Target, a bacterial cupin domain-containing protein: MTGDRFDRVNINDAVRSPTCAHGGFGTIEFARLLDHDDVDGECNFVDLAVVPPGASIGRHRHGPDEEEYYLVLDGSGTMRRDGVEFRVRAGDLIRNAPRGEHALDNDGDTPIRLFVFEVRVTPAAAAQ

Starting nanobody (VHH): QVQLVESGGGLVQPGGSLRLSCAASRSISGIYYVGWYRQAPGKERESVASHYEDGSTFYADSVKGRFTISRDNAKNTVYLQMNSLKPEDTAVYYCTTDSRGEFAGSWGQGTQVTVSS

This is the structural model for those sequences.
Amino acid sequence: MTGDRFDRVNINDAVRSPTCAHGGFGTIEFARLLDHDDVDGECNFVDLAVVPPGASIGRHRHGPDEEEYYLVLDGSGTMRRDGVEFRVRAGDLIRNAPRGEHALDNDGDTPIRLFVFEVRVTPAAAAQ
Amino acid sequence: QVQLVESGGGLVQPGGSLRLSCAASRSISGIYYVGWYRQAPGKERESVASHYEDGSTFYADSVKGRFTISRDNAKNTVYLQMNSLKPEDTAVYYCTTDSRGEFAGSWGQGTQVTVSS
Repeated sequence: MTGDRFDRVNINDAVRSPTCAHGGFGTIEFARLLDHDDVDGECNFVDLAVVPPGASIGRHRHGPDEEEYYLVLDGSGTMRRDGVEFRVRAGDLIRNAPRGEHALDNDGDTPIRLFVFEVRVTPAAAAQ
Repeated sequence: QVQLVESGGGLVQPGGSLRLSCAASRSISGIYYVGWYRQAPGKERESVASHYEDGSTFYADSVKGRFTISRDNAKNTVYLQMNSLKPEDTAVYYCTTDSRGEFAGSWGQGTQVTVSS
């Protein structure tokens, strides 16, 4: 008898760990909900991040085959992406393209709840 | 978890060279990303050099042409060759590895590089 792969999770029940994300300020609360070993497709991971006031996801660059999406579930903040700064708020879906650089700051007074997933893409430029 | 230990930092005069090493506790040949970040006093940590599993690299504009990242999979070691060093390169340098976009990827403790006459 093999063990079950869990195929449903309520993100509000996920156990979160304090994490210093990409050298940012303070710590965030992070949970890996699914990773590559949990799926058959080209999904690298599905994560929940909770960024408290004053904390950040530090500036970092993605690889040539990493396409990442942020969905802001709650809260608001300032995102910096590829030299452009903009506000984000609940309901925003943000694409972080391969080879891109980004950071997210919680400069408000409520937590940002962030649903994150990343897919693997075939990088035409990296493959050449 | 991969443990990373940096070495090779120190005090050097402007125009000098240093080679940083980062020893990994297990094989790095299957790891998607290895890289170097640095943090100067009062500044945000910044990516300096990256080496991806497909062989592609990234260098910050401020170091391009002066720094070279490499890895030696047989020795489980990542290197940063730093040439033509400037006072602006003074920072703590961190080695990092990442299997795939992890917020808490593996990081070393850092090694201080000071460029001063």

The site had a largely hydrophobic pocket, lined by target Ala21, Ile28, Phe30, Ile57 and the acidic Asp47, which held binder Phe103 from CDR3. It also included a mostly polar stretch from target Arg59 to Glu66. There, binder Tyr32 (CDR1) and Arg100 (CDR3) engaged target Asp65, while binder Tyr52 and Phe58 (CDR2) lay along the preceding loop. Binder framework residue Glu44 formed a salt bridge with target Arg80.

Numbering is sequential along each chain and follows no antibody scheme. All structures and binding changes here were computed predictions, with nothing measured in the lab.

## Mutant 1: Tyr52Gln, Phe103His

With Tyr52Gln in CDR2 and Phe103His in CDR3, the modelled interface deteriorated sharply against the starting design. Tyr52 had rested on target Gly63 and Pro64, and Phe103 had occupied the pocket. The mutant could not be placed reliably, so its contacts were unknown, but a smaller, more polar histidine plausibly suited the hydrophobic lining poorly.

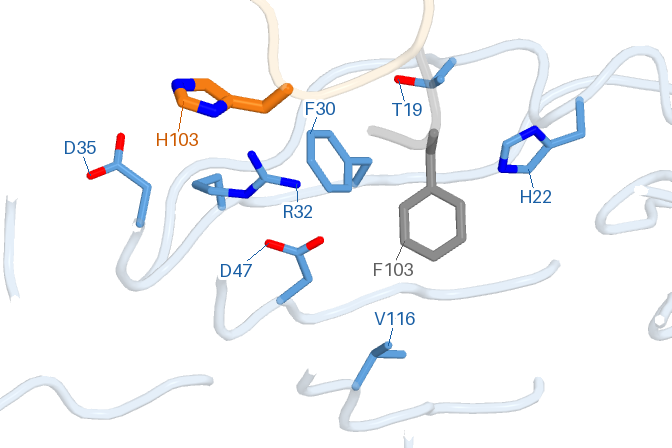
Phe103His laid onto the earlier pose near target Phe30 and Asp47, with the old side chain gray, the new one orange and target residues blue. The close-ups each come from a single predicted structure, whose polar contacts are dashed; the description keeps to bonds found in a majority of the models.

## Mutant 2: Arg100Ser, Phe103His, Ala104Lys

The CDR3 substitutions Arg100Ser, Phe103His and Ala104Lys were expected to hurt badly. Serine could not reproduce the salt bridge from Arg100 to target Asp65, histidine again made the pocket residue more polar, and lysine added bulk where Ala104 had grazed target Thr19. No dependable pose emerged, and any of these could have contributed.

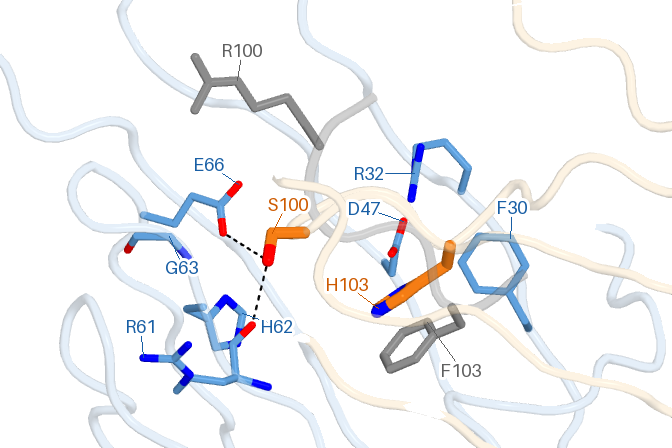
Phe103His and Arg100Ser, with target Phe30, Arg32, Asp47 and Glu66.

## Mutant 3: Tyr32Glu, Asp54Ile, Arg100Val

Combining Tyr32Glu, Asp54Ile and Arg100Val made the modelled interface deteriorate severely and left the pose uncertain. Both binder partners of target Asp65 were replaced, and the new glutamate may have been repelled by target Asp65 and Glu66. Asp54, in CDR2, had only brushed target Pro64.

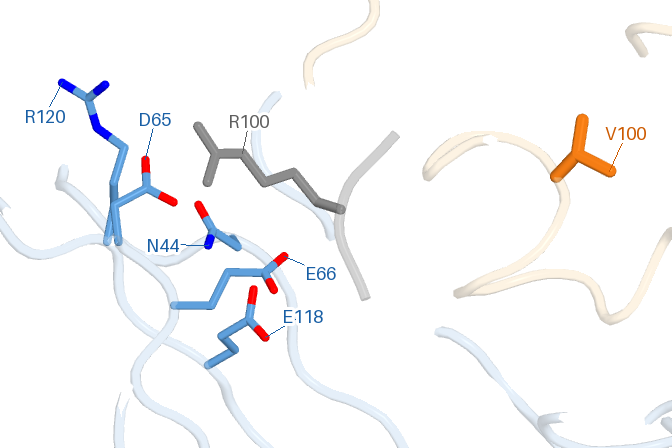
Arg100Val laid onto the earlier pose, near target Asn44, Asp65 and Arg120.

## Mutant 4: Arg100Ser, Gly101Ser

Arg100Ser with Gly101Ser was also expected to hurt greatly. Besides its salt bridge, Arg100 had lain against target Asn44 and Arg120, whereas Gly101 had made only glancing contact with target Arg32 and Phe45. With no trustworthy pose to inspect, losing arginine's reach and charge was a reasonable explanation, though losing glycine's flexibility could have mattered too.

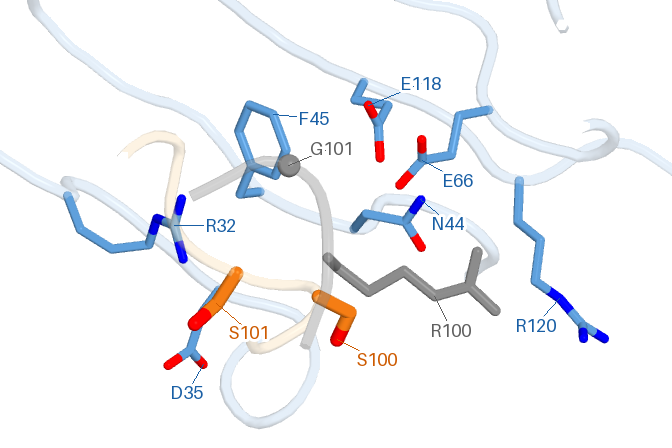
Arg100Ser and Gly101Ser laid onto the earlier pose, beside target Arg32, Asn44, Phe45 and Arg120.

## Mutant 5: Tyr32Lys, Phe58Asn

The modelled interface deteriorated steeply with Tyr32Lys and Phe58Asn. Lysine might seem a good match for target Asp65 and Glu66, but Tyr32 had offered them a broad ring as well as a hydrogen bond to Asp65. Phe58 had leaned on target Arg61. Removing both rings may explain why no clear binding mode was found.

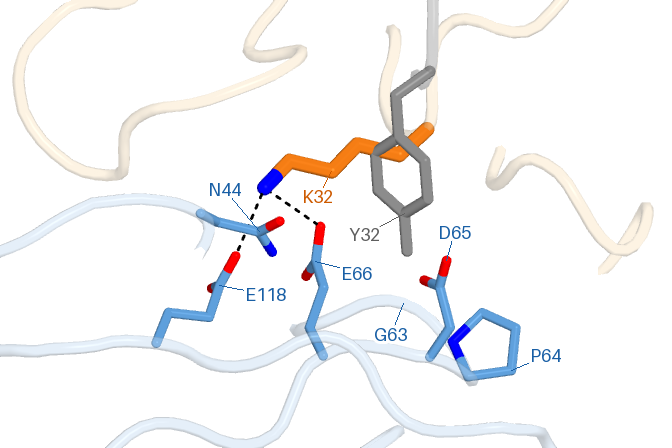
Tyr32Lys beside target Pro64, Asp65 and Glu66.

## Mutant 6: Tyr32Phe, Phe103Ile

Tyr32Phe and Phe103Ile were expected to hurt, though less drastically than the earlier combinations. Phenylalanine lacked the hydroxyl to hydrogen-bond with target Asp65, and branched isoleucine may have filled the pocket less well than a flat ring. The pose was too uncertain to confirm either idea.

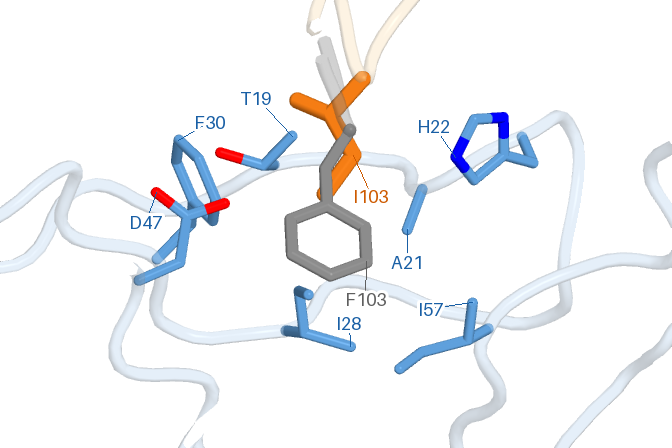
Phe103Ile among target Ala21, Ile28, Phe30 and Ile57.

## Mutant 7: Tyr32Ile, Arg100Asn

Pairing Tyr32Ile with Arg100Asn caused a large deterioration in the modelled interface. Isoleucine had no side-chain donor for target Asp65, and neutral asparagine could form no salt bridge with it. The mutant had no reliable placement, plausibly because that aspartate had lost both partners.

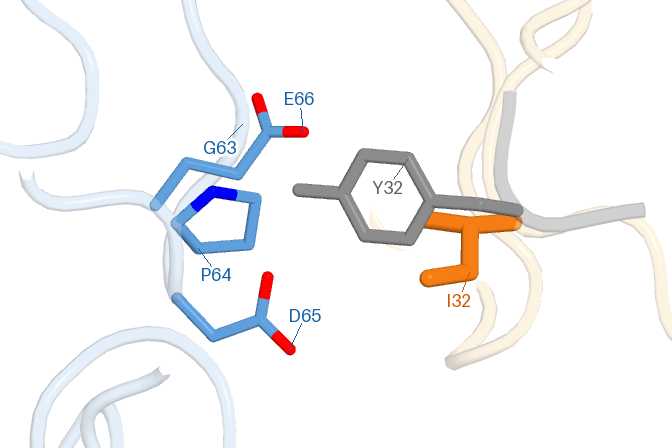
Tyr32Ile laid onto the earlier pose, next to target Gly63, Pro64, Asp65 and Glu66.

## Mutant 8: Ser56Leu, Arg100Val

Ser56Leu in CDR2 plus Arg100Val was expected to hurt heavily, so the starting design remained the current lead. Ser56 had scarcely reached target Pro64, and the new contacts could not be established. Valine removed a positive charge that had sat near target Arg120, but any relief was probably outweighed by losing the bridge to target Asp65.

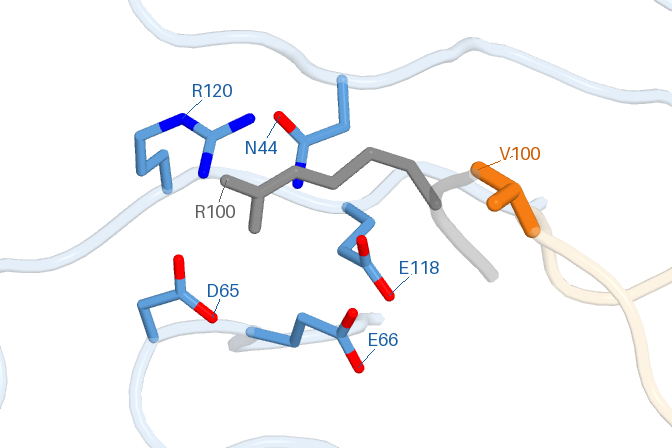
Arg100Val with target Asn44, Asp65 and Arg120.

## Mutant 9: Asp98Arg, Gly101Asn

With Asp98Arg and Gly101Asn in CDR3, the modelled interface improved, and this mutant became the current lead. Asp98 had made no consistent contact, whereas Arg98 formed a salt bridge with target Glu66. Asn101 hydrogen-bonded to target His36, bonded through its backbone to target Arg32 and rested against target Asn44. Reversing a negative charge near an acidic patch made chemical sense, although either substitution could have supplied the gain.

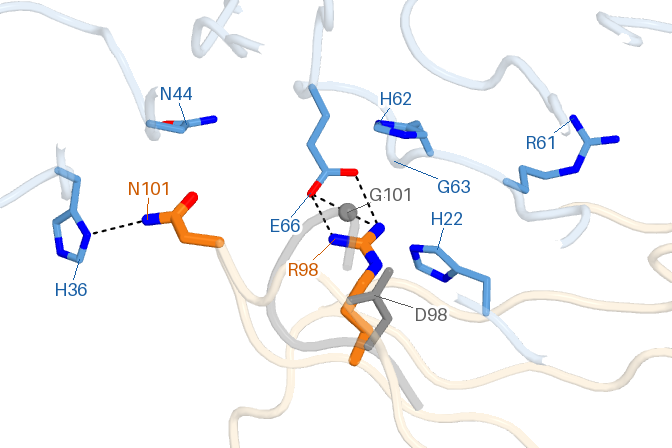
Asp98Arg and Gly101Asn, with the old binder laid onto the new pose, near target His36, Asn44 and Glu66.

## Mutant 10: Tyr32Gln, Tyr52Asn, Asp54Ile

Against the new lead, Tyr32Gln, Tyr52Asn and Asp54Ile were expected to hurt severely. Tyr32 had hydrogen-bonded to target Asp65 and touched target Gly63 and Glu66, Tyr52 had bonded to the backbone of target His62, and Asp54 had been peripheral. No credible pose resulted. Glutamine may have been a poor stand-in for the ring at 32, but the three effects could not be separated.

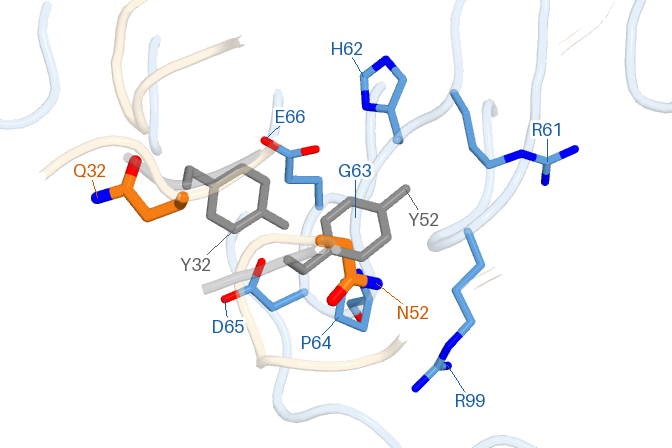
Tyr32Gln and Tyr52Asn laid onto the earlier pose, along target His62, Pro64, Asp65 and Glu66.

## Mutant 11: Phe58Leu, Asn101Gly, Phe103Trp

Phe58Leu, Asn101Gly and Phe103Trp together were expected to help, and all were carried forward alongside Arg98. Trp103 kept the phenylalanine's contacts, extended its packing to target His22, Ala49 and Ile57, and hydrogen-bonded to target Asp47. A larger ring system bearing an NH donor seemed well matched to a hydrophobic pocket containing an acid.

Leu58 still touched target Arg61 and also reached target Arg99. Restoring Gly101 gave up target His36 and Asn44 but retained the backbone bond to target Arg32, suggesting that the asparagine side chain was dispensable. Elsewhere, binder Glu44 gained contact with target Arg59, while binder Tyr32 and Trp107 lost contact with target Gly63 and His22, respectively.

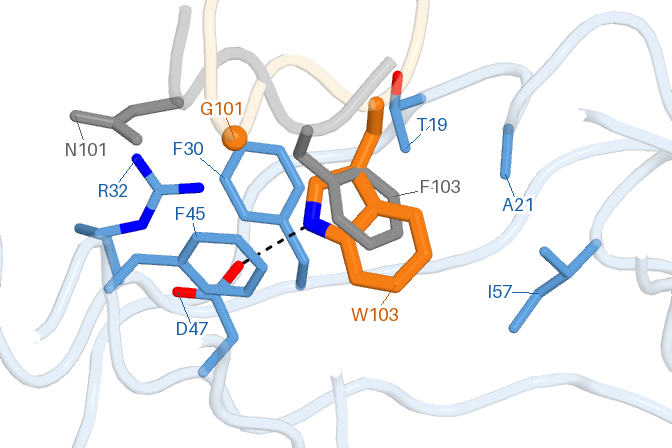
Phe103Trp and Asn101Gly, with target Phe30, Arg32, Asp47 and Ile57.

## Mutant 12: Tyr52Thr, Glu53Ile, Arg100Leu

The modelled interface deteriorated greatly under Tyr52Thr, Glu53Ile and Arg100Leu. Tyr52 had covered target His62 through Pro64, while its neighbour Glu53 had no stable partner. The new pose was unresolved, but leucine could not pair with target Asp65, consistent with the earlier losses whenever Arg100 was replaced.

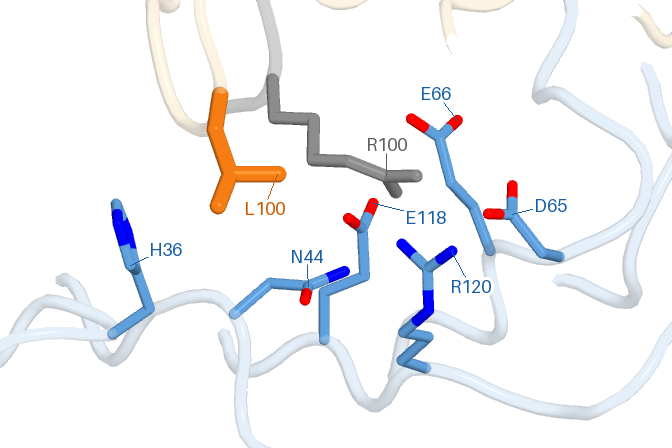
Arg100Leu near target Asp65, Glu66 and Arg120.

## Mutant 13: Tyr32Trp, Tyr52Asn, Arg98Lys

Tyr32Trp, Tyr52Asn and Arg98Lys were expected to hurt a great deal. Trp32 kept a hydrogen bond to target Glu66 but lost the one to target Asp65, and Asn52 only skimmed the loop that tyrosine had covered. Lys98 bonded to target His22 instead of bridging to Glu66. Binder Arg100 picked up a bridge to that glutamate, apparently without making up the difference.

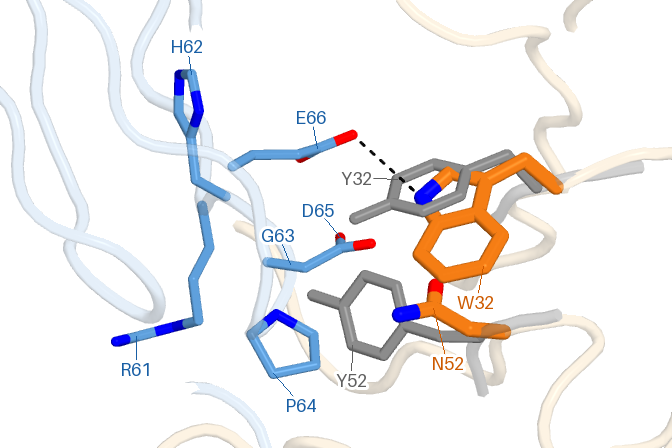
Tyr52Asn and Tyr32Trp along target Gly63, Pro64, Asp65 and Glu66.

## Mutant 14: Ser56Thr, Arg98Lys, Glu102Gln

The conservative set Ser56Thr, Arg98Lys and Glu102Gln made the modelled interface deteriorate. Thr56 sat more closely on target Pro64, and CDR3 position 102 remained at the edge of target His22. Lys98 again traded the target Glu66 bridge for a bond to His22, against which binder Trp103 no longer packed. Gains elsewhere, including a bridge from binder Glu46 to target Arg59, did not compensate. Arginine's longer, forked side chain may have reached Glu66 better.

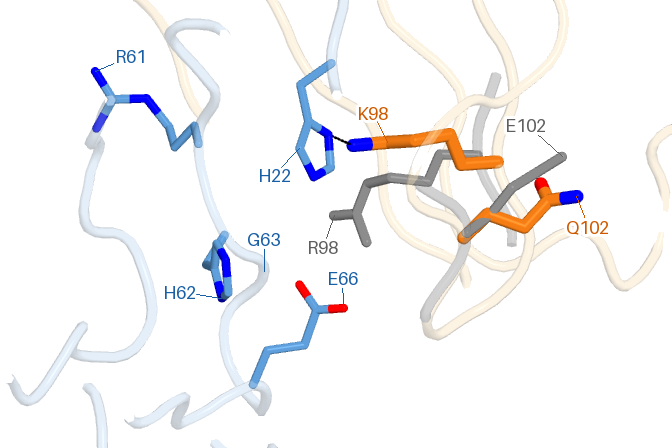
Arg98Lys and Glu102Gln, with target His22, Arg61 and Glu66.

## Mutant 15: Ser56Gly, Gly101Glu

Ser56Gly with Gly101Glu was expected to hurt. Gly56 lost a faint contact with target Pro64, while binder Glu101 kept the backbone bond to target Arg32 and added contact with target Phe45. Binder Trp103 exchanged packing against target His22 for Val116, and binder Tyr32 regained target Gly63. These mixed changes did not explain the decline.

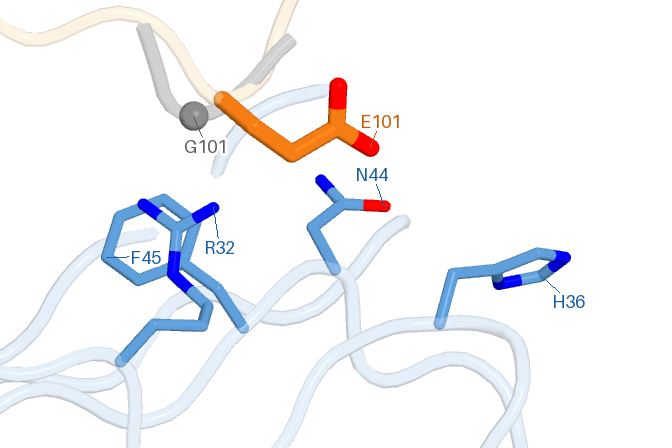
Gly101Glu beside target Arg32, His36, Asn44 and Phe45.

## Mutant 16: Tyr52Thr, Ser99Gln

Tyr52Thr and Ser99Gln improved the modelled interface, and both were kept. Thr52 touched only target Pro64, giving up the backbone bond to target His62, and CDR3 position 99 had no lasting contact before or after. The gains lay elsewhere: binder framework Tyr37 met target His60, and framework Ser47 hydrogen-bonded to target Arg61. Binder Tyr32 settled against target Asp65 but lost its bond to Glu66.

A smaller residue at 52 may have let the framework approach the loop, though Gln99 could have acted indirectly. The result also suggested that Tyr52Thr was not the main problem in mutant 12.

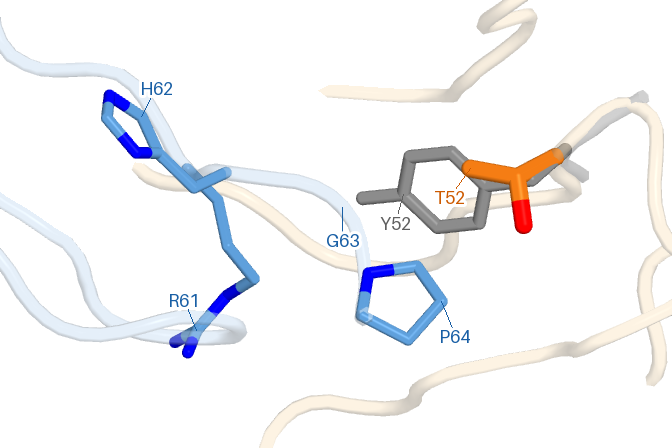
Tyr52Thr beside target Arg61, His62, Gly63 and Pro64.

## What the predictions favored

Mutant 16 was the best design overall, with a confidently modelled interface that was greatly improved over the start. It carried Tyr52Thr, Phe58Leu, Asp98Arg, Ser99Gln and Phe103Trp.

Final sequence: QVQLVESGGGLVQPGGSLRLSCAASRSISGIYYVGWYRQAPGKERESVASHTEDGSTLYADSVKGRFTISRDNAKNTVYLQMNSLKPEDTAVYYCTTRQRGEWAGSWGQGTQVTVSS

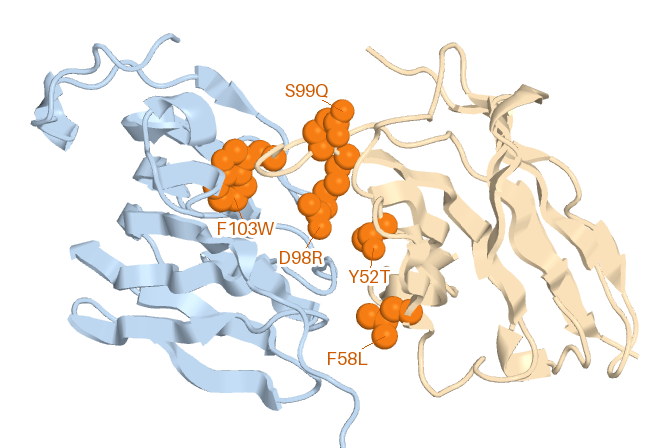
The final complex, with the target pale blue, the binder pale orange and side chains that differ from the start as orange spheres.

No substitution was tested alone, so these preferences are inferences. The predictions favored a large aromatic with a hydrogen-bond donor at binder position 103, where tryptophan filled the pocket and engaged target Asp47. At the acidic patch they favored binder Tyr32 and Arg100 for target Asp65, and binder Arg98 for target Glu66. Along the target's loop, binder Thr52 and Leu58 sufficed, supported by framework Tyr37, Ser47 and Glu44, the last bridging to target Arg59 and Arg80. Glycine was enough at binder 101, whose backbone bonded to target Arg32.

The combinations to avoid, by these predictions, were those that replaced binder Tyr32 or Arg100, shortened Arg98 to lysine, or put histidine or isoleucine at 103.